# Reading a charged site on a winged helix-turn-helix domain

The target is a winged helix-turn-helix domain-containing protein from Hyphomicrobiales, and the binder is an antibody Fv with a heavy chain (HC) and a light chain (LC). The structures and binding effects described here are all computed estimates, and only experiments could confirm them.

Target sequence: MVVANGKFAVLTGSEALLVQRLAEVFPRVLTKEAALDWLYQFAAEGEEPEIKIIDVFICKARKKLDPIGVRIDTLWGKGYALAVDQKPVIIREAA

Starting binder sequence: VH: QVQLVQSGAEVKKPGASVKVSCKASGYIFTEYFMHWVRQAPGQGLEWIGKIYPFRGRTHFNQKFEDRATLTVDRSTSTVYMELSSLRSEDTAVYYCAKLSTDDDDYWGQGTTVTVSS VL: DIQMTQSPSSLSASVGDRVTITCRTSGNVINYLAWYQQKPGKAPKLLIYNAKNLADAVPSRFSGSGSGTDYTLTISSLQPEDFATYYCQHSLTIRYTFGGGTKVEIK

Predicted starting complex, target first:
Amino acid sequence: MVVANGKFAVLTGSEALLVQRLAEVFPRVLTKEAALDWLYQFAAEGEEPEIKIIDVFICKARKKLDPIGVRIDTLWGKGYALAVDQKPVIIREAA
Amino acid sequence: QVQLVQSGAEVKKPGASVKVSCKASGYIFTEYFMHWVRQAPGQGLEWIGKIYPFRGRTHFNQKFEDRATLTVDRSTSTVYMELSSLRSEDTAVYYCAKLSTDDDDYWGQGTTVTVSS
Amino acid sequence: DIQMTQSPSSLSASVGDRVTITCRTSGNVINYLAWYQQKPGKAPKLLIYNAKNLADAVPSRFSGSGSGTDYTLTISSLQPEDFATYYCQHSLTIRYTFGGGTKVEIK
């Protein structure tokens, strides 16, 4: 669960982990390779998915976060970052 | 500015091991994968593998999985590539590289490894 | 693993020629493809990333095109400093692969 601007969004496990990492490196850019490593750090060698899955998870996360005013910027040629002009994002597990 | 500075040339006998260092500066060392690529005389580029210094996670070309080891020393921003059980066909220039999927690359100056009896 | 086939393996050309180099991949790399230039005794240098984007400080005579399994590097008007070997490389999967290279020589 991501909480911002007096609202909340429920993300899937991979989406939540990705947003958590974006918040941890904020305001810096998270590269797609670094994002893939974070999401699949426990995968067996050679079983990591293709890099494009990061774009898919970002797309899905954006759809859920837009209504609560949390933006993820695309830094073309680099990766993704939380928008620098937004308030801190709080990630909570559902009780 | 980004710099990758590699250790000096090595001459080895078959069956030995070699360990090449790559010291990084000018960027946040732990945020980017470091890649290793080699090139035998008159041949093309061959990807060996990569390491993510933040967590030490490694991935290898299957050809090298049993012989190659990548490690990091975060305190000195240095990556090490070790290749064991050397053969004459391992004679090559070995490069470390900060490769990008999306933007820029930076390469070390290369380390010549010669394997001869 | 995705295999990369470059053609031609070598070519001869004159200053001012239009040069076209192809890279065929064994699977769809979805534009996760880069082109590198390498001169003798030097490390490779990135020219094109994401199939079509010029890297910093790369002259506009270089361009990338293609999609799916077929990608092309074009030099619109060959210059003396462009005589080098060119490599394609994919970054779609965790294990990267380089093409075999294309050597561009003076005619």

Binder residues are numbered sequentially along each chain, not by an antibody scheme. The site is a chemical patchwork. Acids (E33, D37, E45, E48, E50, D55) sit close to bases (R21, R28, K32, K52, K78), with only small greasy spots such as A34, L36 and I51 between them. A binder has to match each charge with its opposite while still finding enough surface to pack against. Each round below was compared with the best design so far.

## 1. LC Y96->W

LC Y96->W, in CDR-L3, is predicted to bind better than the starting design, and it was carried forward. Y96 had made a hydrogen bond to target E33. W96 packed against E33 instead, and the whole pose shifted. HC H35 gained a hydrogen bond to E33, while the HC salt bridges E31 to R28 and R55 to D37 were lost. The larger aromatic ring may have offered more packing surface, but with so much moving, no single contact can take the credit.

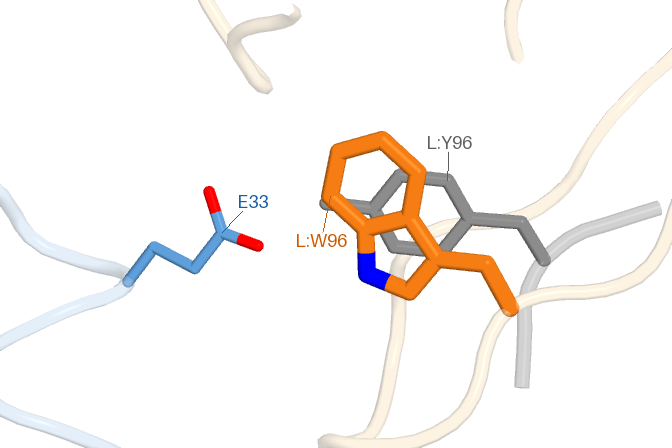
Close-up of LC Y96->W, with the old side chain in gray, the new one in orange and target residue E33 in blue. Each close-up shows one of several predicted models, with close polar atoms joined by dashes; the text counts only contacts that most of the models share.

## 2. HC Y52->F/LC Y32->W

HC Y52->F in CDR-H2, made together with LC Y32->W in CDR-L1, was far inferior by the score, so neither swap was kept. HC Y52 had packed on target A34, and F52 did the same. LC Y32 had packed on target I51 and K52, whereas W32 touched I51 and K32 and lost K52. The bulkier tryptophan may have fitted less well there, but this round could not separate the two swaps.

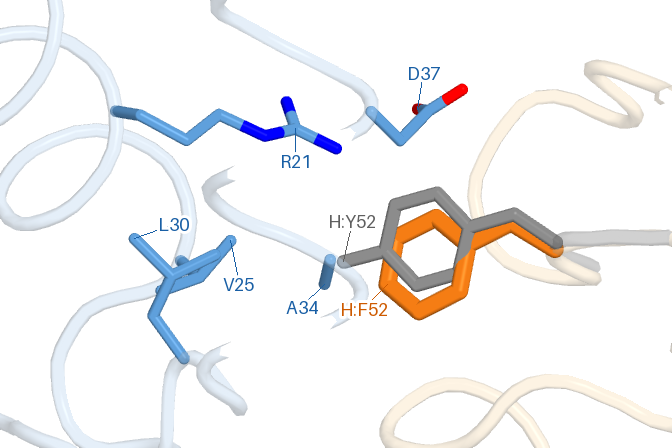
Close-up of HC Y52->F with target residues R21, V25, L30, A34 and D37.

## 3. LC I94->T

LC I94->T, in CDR-L3, is predicted to bind worse than the best design so far and was dropped. I94 had packed against target L36, D37 and Y40, while T94 packed only on E48. The HC salt bridges E31 to R28 and R55 to D37 reappeared, but they did not make up the difference. A likely reason is that threonine, smaller and more polar, offered less greasy surface to L36 and Y40.

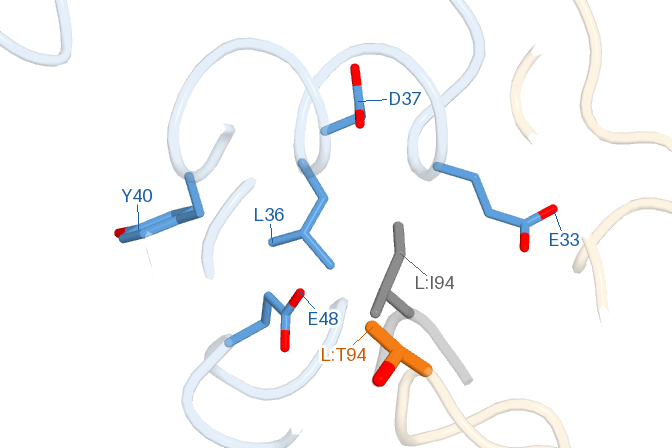
Close-up of LC I94->T with target residues E33, L36, D37, Y40 and E48.

## 4. LC Y32->I

LC Y32->I, in CDR-L1, was computed to be strongly unfavorable, and Y32 stayed. The tyrosine had packed on both I51 and K52 of the target; the isoleucine kept I51 but lost K52, just as W32 had in round 2. On the HC, E31 regained its salt bridge with R28, without rescuing the design. Isoleucine has no aromatic ring to set against the charged lysine, which may be part of the cost.

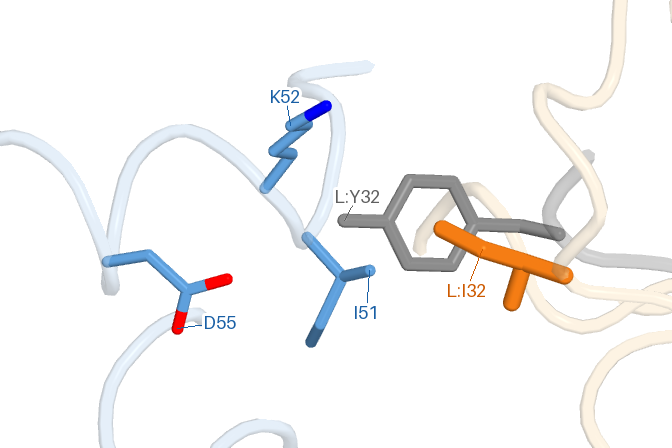
Close-up of LC Y32->I with target residues I51, K52 and D55.

## 5. LC L92->E

LC L92->E, in CDR-L3, is predicted to bind far worse than the best design so far, and it was not kept. L92 had packed against target E50, while its backbone hydrogen-bonded to the backbone of I51. With E92 the model could not settle on a trustworthy way of docking the two proteins. The probable problem is charge: a second acid next to E50 should be repelled.

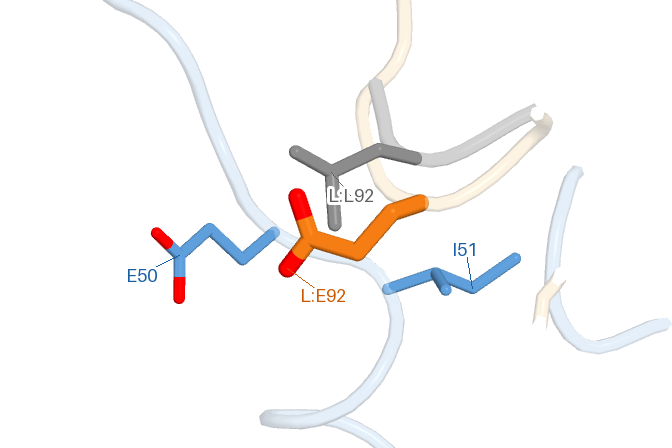
Close-up of LC L92->E with target residues E50 and I51.

## 6. LC T93->G

Next door in CDR-L3, LC T93->G was also far inferior by the score, and T93 was retained. The threonine had only grazed target L36, E48, P49 and E50. Once it was glycine, the model again gave no reliable placement of the binder. Such light contacts do not explain so large a loss, and the cause remains open.

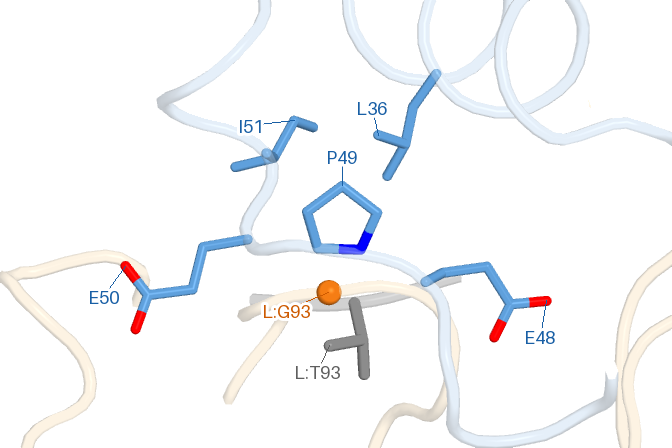
Close-up of LC T93->G with target residues L36, E48, P49, E50 and I51.

## 7. HC K50->N/HC T101->L

HC K50->N in CDR-H2, paired with HC T101->L in CDR-H3, was computed to be highly unfavorable, and both were discarded. K50 had packed on target E33 and formed a salt bridge with it; N50 held no lasting contact. T101 had brushed I51, and L101 brushed I51 and K32. The pose shifted too. Asparagine carries no charge to answer E33, a plausible source of the loss, though L101 could have contributed.

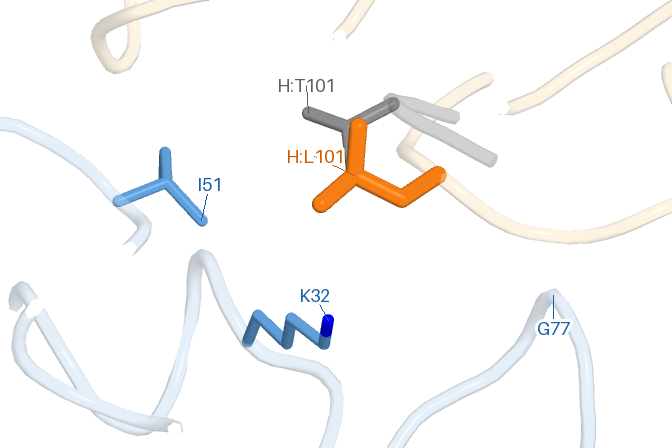
Close-up of HC T101->L with target residues K32, I51 and G77.

## 8. HC E31->F

HC E31->F, in CDR-H1, is predicted to bind much worse than the best design so far, so E31 remained. E31 had packed on target R28 and V29, and its side chain had hydrogen-bonded to the backbone of V29. F31 kept only the packing on R28. Elsewhere, HC R55 recovered its salt bridge with D37, to no overall benefit. The loss probably reflects the missing negative charge beside R28.

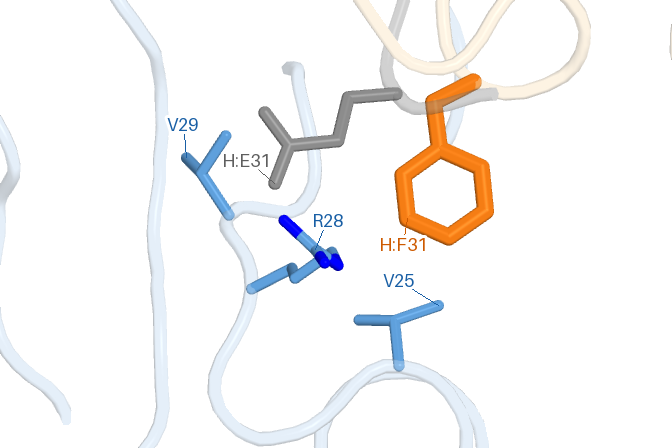
Close-up of HC E31->F with target residues V25, R28 and V29.

## 9. HC F33->S/HC R57->K

HC F33->S in CDR-H1, combined with HC R57->K in CDR-H2, was inferior by the score, and neither was carried on. F33 had packed on target E33, A34 and D37, while S33 made just a hydrogen bond to E33. R57 had packed on D37 and Q41 and paired with D37; in a shifted pose, K57 paired with E48 and hydrogen-bonded to the backbone of Y40 and A43. Since K57 stayed well connected, the packing surface lost with the small serine may matter more, but the pair was not separated.

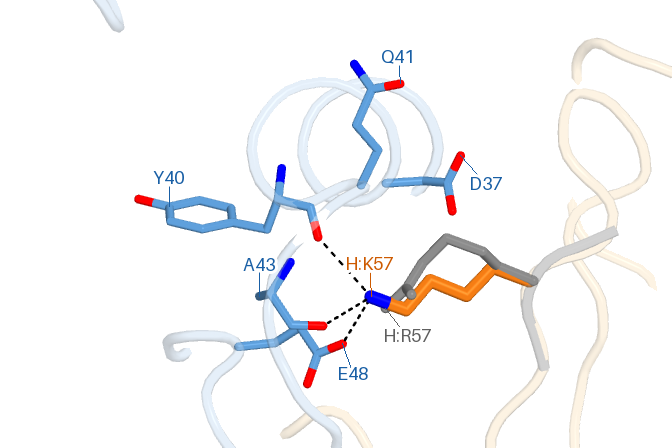
Close-up of HC R57->K, the old binder laid onto the new pose, with target residues D37, Y40, Q41, A43 and E48.

## 10. HC D102->Q/LC L92->A

HC D102->Q in CDR-H3, together with LC L92->A in CDR-L3, is predicted to bind far worse, and the best design so far was unchanged. D102 had formed a salt bridge with target K32 and packed on G77; Q102 kept only G77. A92 preserved the backbone hydrogen bond to I51 but lost the packing on E50. One swap removed charge and the other removed bulk, and either could have been costly.

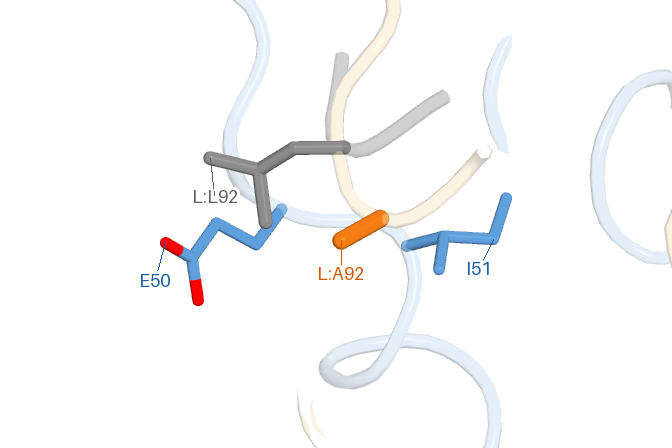
Close-up of LC L92->A with target residues E50 and I51.

## 11. HC E31->D/LC I30->D

HC E31->D in CDR-H1, made with LC I30->D in CDR-L1, was superior by the score, and both swaps were carried forward. E31 had packed on target R28 and V29 and hydrogen-bonded to the V29 backbone; D31 formed a salt bridge with R28 instead. LC I30 had packed on K52. D30 still did, and added a salt bridge with K52 despite lying near the like charge of E50. The pose shifted, and HC R55 regained its salt bridge with D37. Two acids beside two bases is a sensible explanation, but their shares cannot be divided.

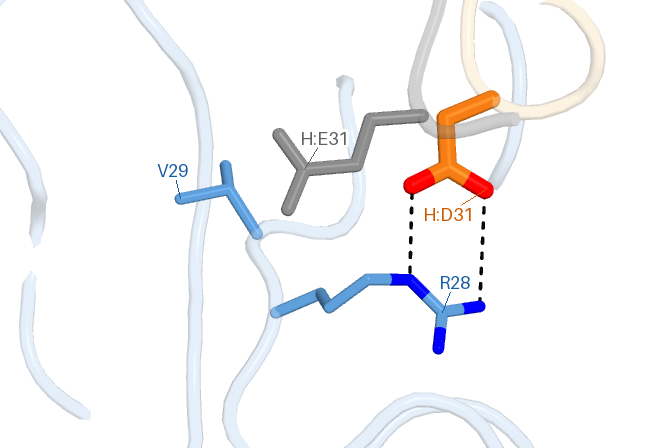
Close-up of HC E31->D with target residues R28 and V29.

## 12. HC Y52->E

HC Y52->E, in CDR-H2, was computed to be unfavorable against this new best design, and Y52 was kept. The tyrosine had packed on target A34 and D37. E52 reached a salt bridge with R21 but put its charge close to D37, and HC R55 lost its own salt bridge with D37. Repulsion between the two acids probably outweighed the gain at R21.

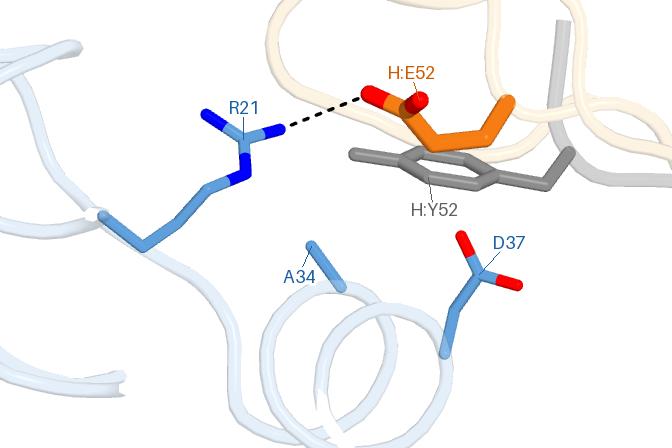
Close-up of HC Y52->E with target residues R21, A34 and D37.

## 13. HC R57->Y/HC D102->G

HC R57->Y in CDR-H2, joined with HC D102->G in CDR-H3, is predicted to bind worse, and both were rejected. R57 had formed salt bridges with target E45 and E48, whereas Y57 merely skimmed D37. D102 had packed on G77, and G102 hardly reached it. Tyrosine has no positive charge for the two glutamates, which may account for much of the drop, although D102->G could share the blame.

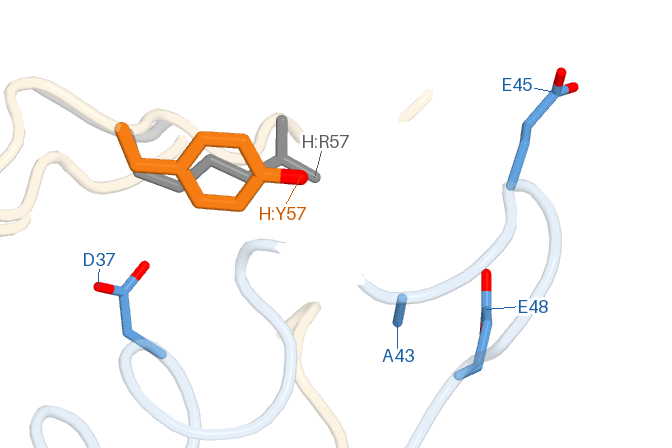
Close-up of HC R57->Y with target residues D37, A43, E45 and E48.

## 14. HC Y52->H

HC Y52->H, again in CDR-H2, was far inferior by the score and was not adopted. H52 still packed on target A34 but gave up D37. Nearby, HC R55 lost its salt bridge with D37 and HC R57 lost the one with E45. Histidine's ring is smaller and more polar than tyrosine's, so it may have packed less well.

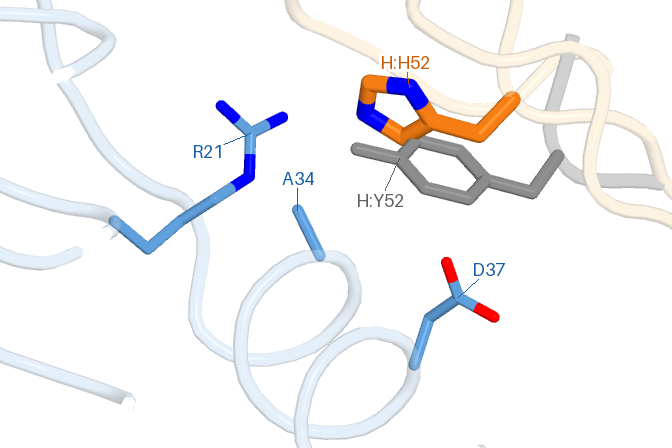
Close-up of HC Y52->H with target residues R21, A34 and D37.

## 15. HC K50->R

HC K50->R, in CDR-H2, was computed to be neutral, about level with the best design so far, so K50 was left in place. K50 had formed a salt bridge with target E33, while R50 only brushed that residue. HC R57 lost its pairing with E45 but gained hydrogen bonds to the backbone of Q41, A43 and A44. Arginine keeps the positive charge near E33, which may be why little changed.

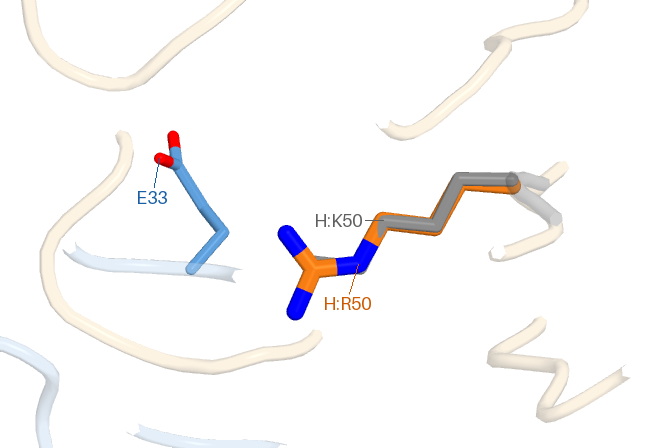
Close-up of HC K50->R with target residue E33.

## 16. HC Y52->F

HC Y52->F, this time alone, is predicted to bind about as well as the best design so far, and it was not carried forward. F52 packed on target A34 and D37 just as Y52 had. HC R55 exchanged its salt bridge with D37 for a hydrogen bond to Q41. The tyrosine hydroxyl therefore seems to add little. This also hints that LC Y32->W caused most of the damage in round 2, though the rest of the design had since changed.

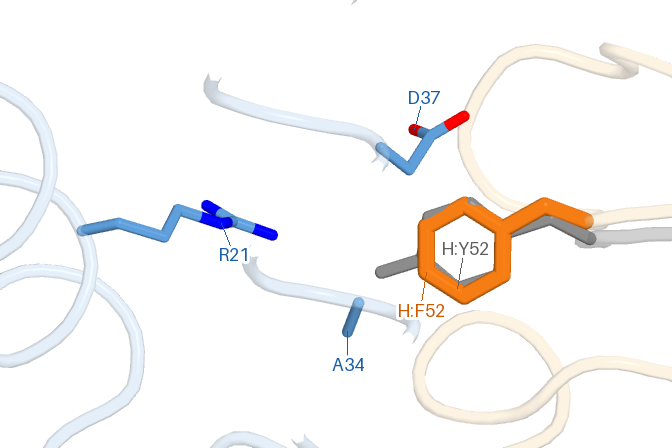
Close-up of HC Y52->F with target residues R21, A34 and D37.

## 17. LC L92->I/LC T93->N

LC L92->I and LC T93->N, neighbors in CDR-L3, together scored level with the best design so far, which stayed as it was. I92 kept the packing on target E50 and the backbone hydrogen bond to I51, losing only K52. N93, like T93, just grazed E50. Isoleucine is as greasy as leucine and similar in size, which fits the small effect.

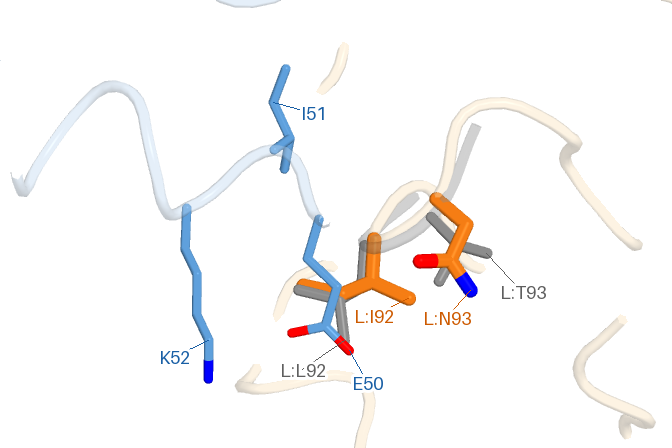
Close-up of LC L92->I/LC T93->N with target residues E50, I51 and K52.

## 18. HC F33->K/LC Y49->K

HC F33->K in CDR-H1, made with LC Y49->K in the framework, was computed to be very unfavorable, and neither was kept. F33 had packed on target E33, and so did K33, whose charge should have suited that glutamate. LC position 49 had no stable target contact before or after. HC R57 lost its salt bridge with E45, and HC T101 and D103 lost their packing on I51 and G77. Losing the aromatic ring may have hurt, but the contacts do not fully explain the size of the drop.

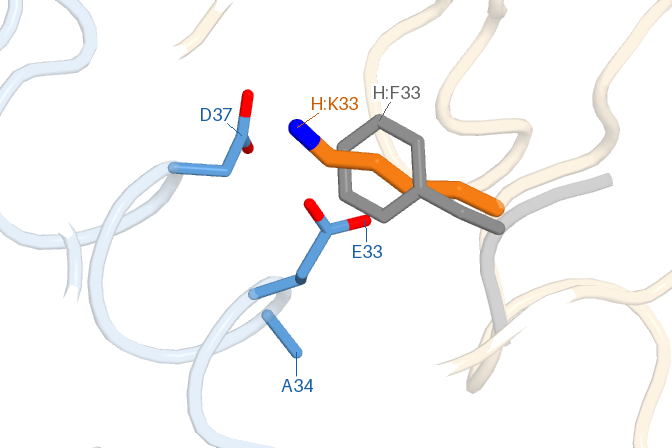
Close-up of HC F33->K with target residues E33, A34 and D37.

## The best design

The best design overall was the one reached in round 11: the starting binder with LC Y96->W, HC E31->D and LC I30->D. It is predicted to bind far better than the start, with a confidently modelled interface.

Best binder sequence: VH: QVQLVQSGAEVKKPGASVKVSCKASGYIFTDYFMHWVRQAPGQGLEWIGKIYPFRGRTHFNQKFEDRATLTVDRSTSTVYMELSSLRSEDTAVYYCAKLSTDDDDYWGQGTTVTVSS VL: DIQMTQSPSSLSASVGDRVTITCRTSGNVDNYLAWYQQKPGKAPKLLIYNAKNLADAVPSRFSGSGSGTDYTLTISSLQPEDFATYYCQHSLTIRWTFGGGTKVEIK

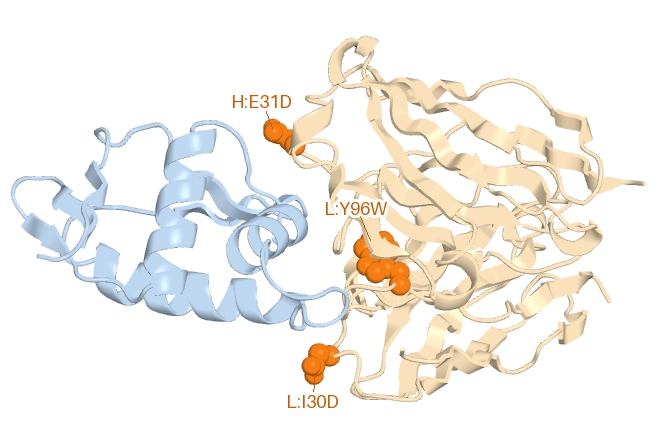
The whole final complex, target pale blue and binder pale orange, with the side chains that differ from the start as orange spheres.

## What this target wants from a binder

The predictions favor matching the site's charges one by one. Near target R28, HC 31 should be acidic: phenylalanine was much worse, and aspartate was part of a winning pair. LC D30 came in that same pair and may help through K52. Near E33, HC 50 should be positive, with lysine and arginine about equal. Arginine at HC 57 suits E45 and E48, and an acid at HC 102 suits the area around K32 and G77, but both positions were only tested alongside other swaps.

Packing matters as much. HC 52 favors a large aromatic side chain, tyrosine or phenylalanine, over histidine or glutamate. HC F33 looks worth keeping, though its replacements never came alone. LC Y32 should stay, since isoleucine cost a great deal. LC 92 wants a greasy side chain of leucine's size, and LC 94 favors isoleucine over threonine. At LC 96 tryptophan improved on tyrosine, but the final model shows no clear contact for it, so the reason is unsettled.

The main things to avoid are an acid at LC 92 beside E50 or at HC 52 beside D37, and glycine at LC 93. A new salt bridge is not enough by itself: several designs gained one and were still predicted to bind worse.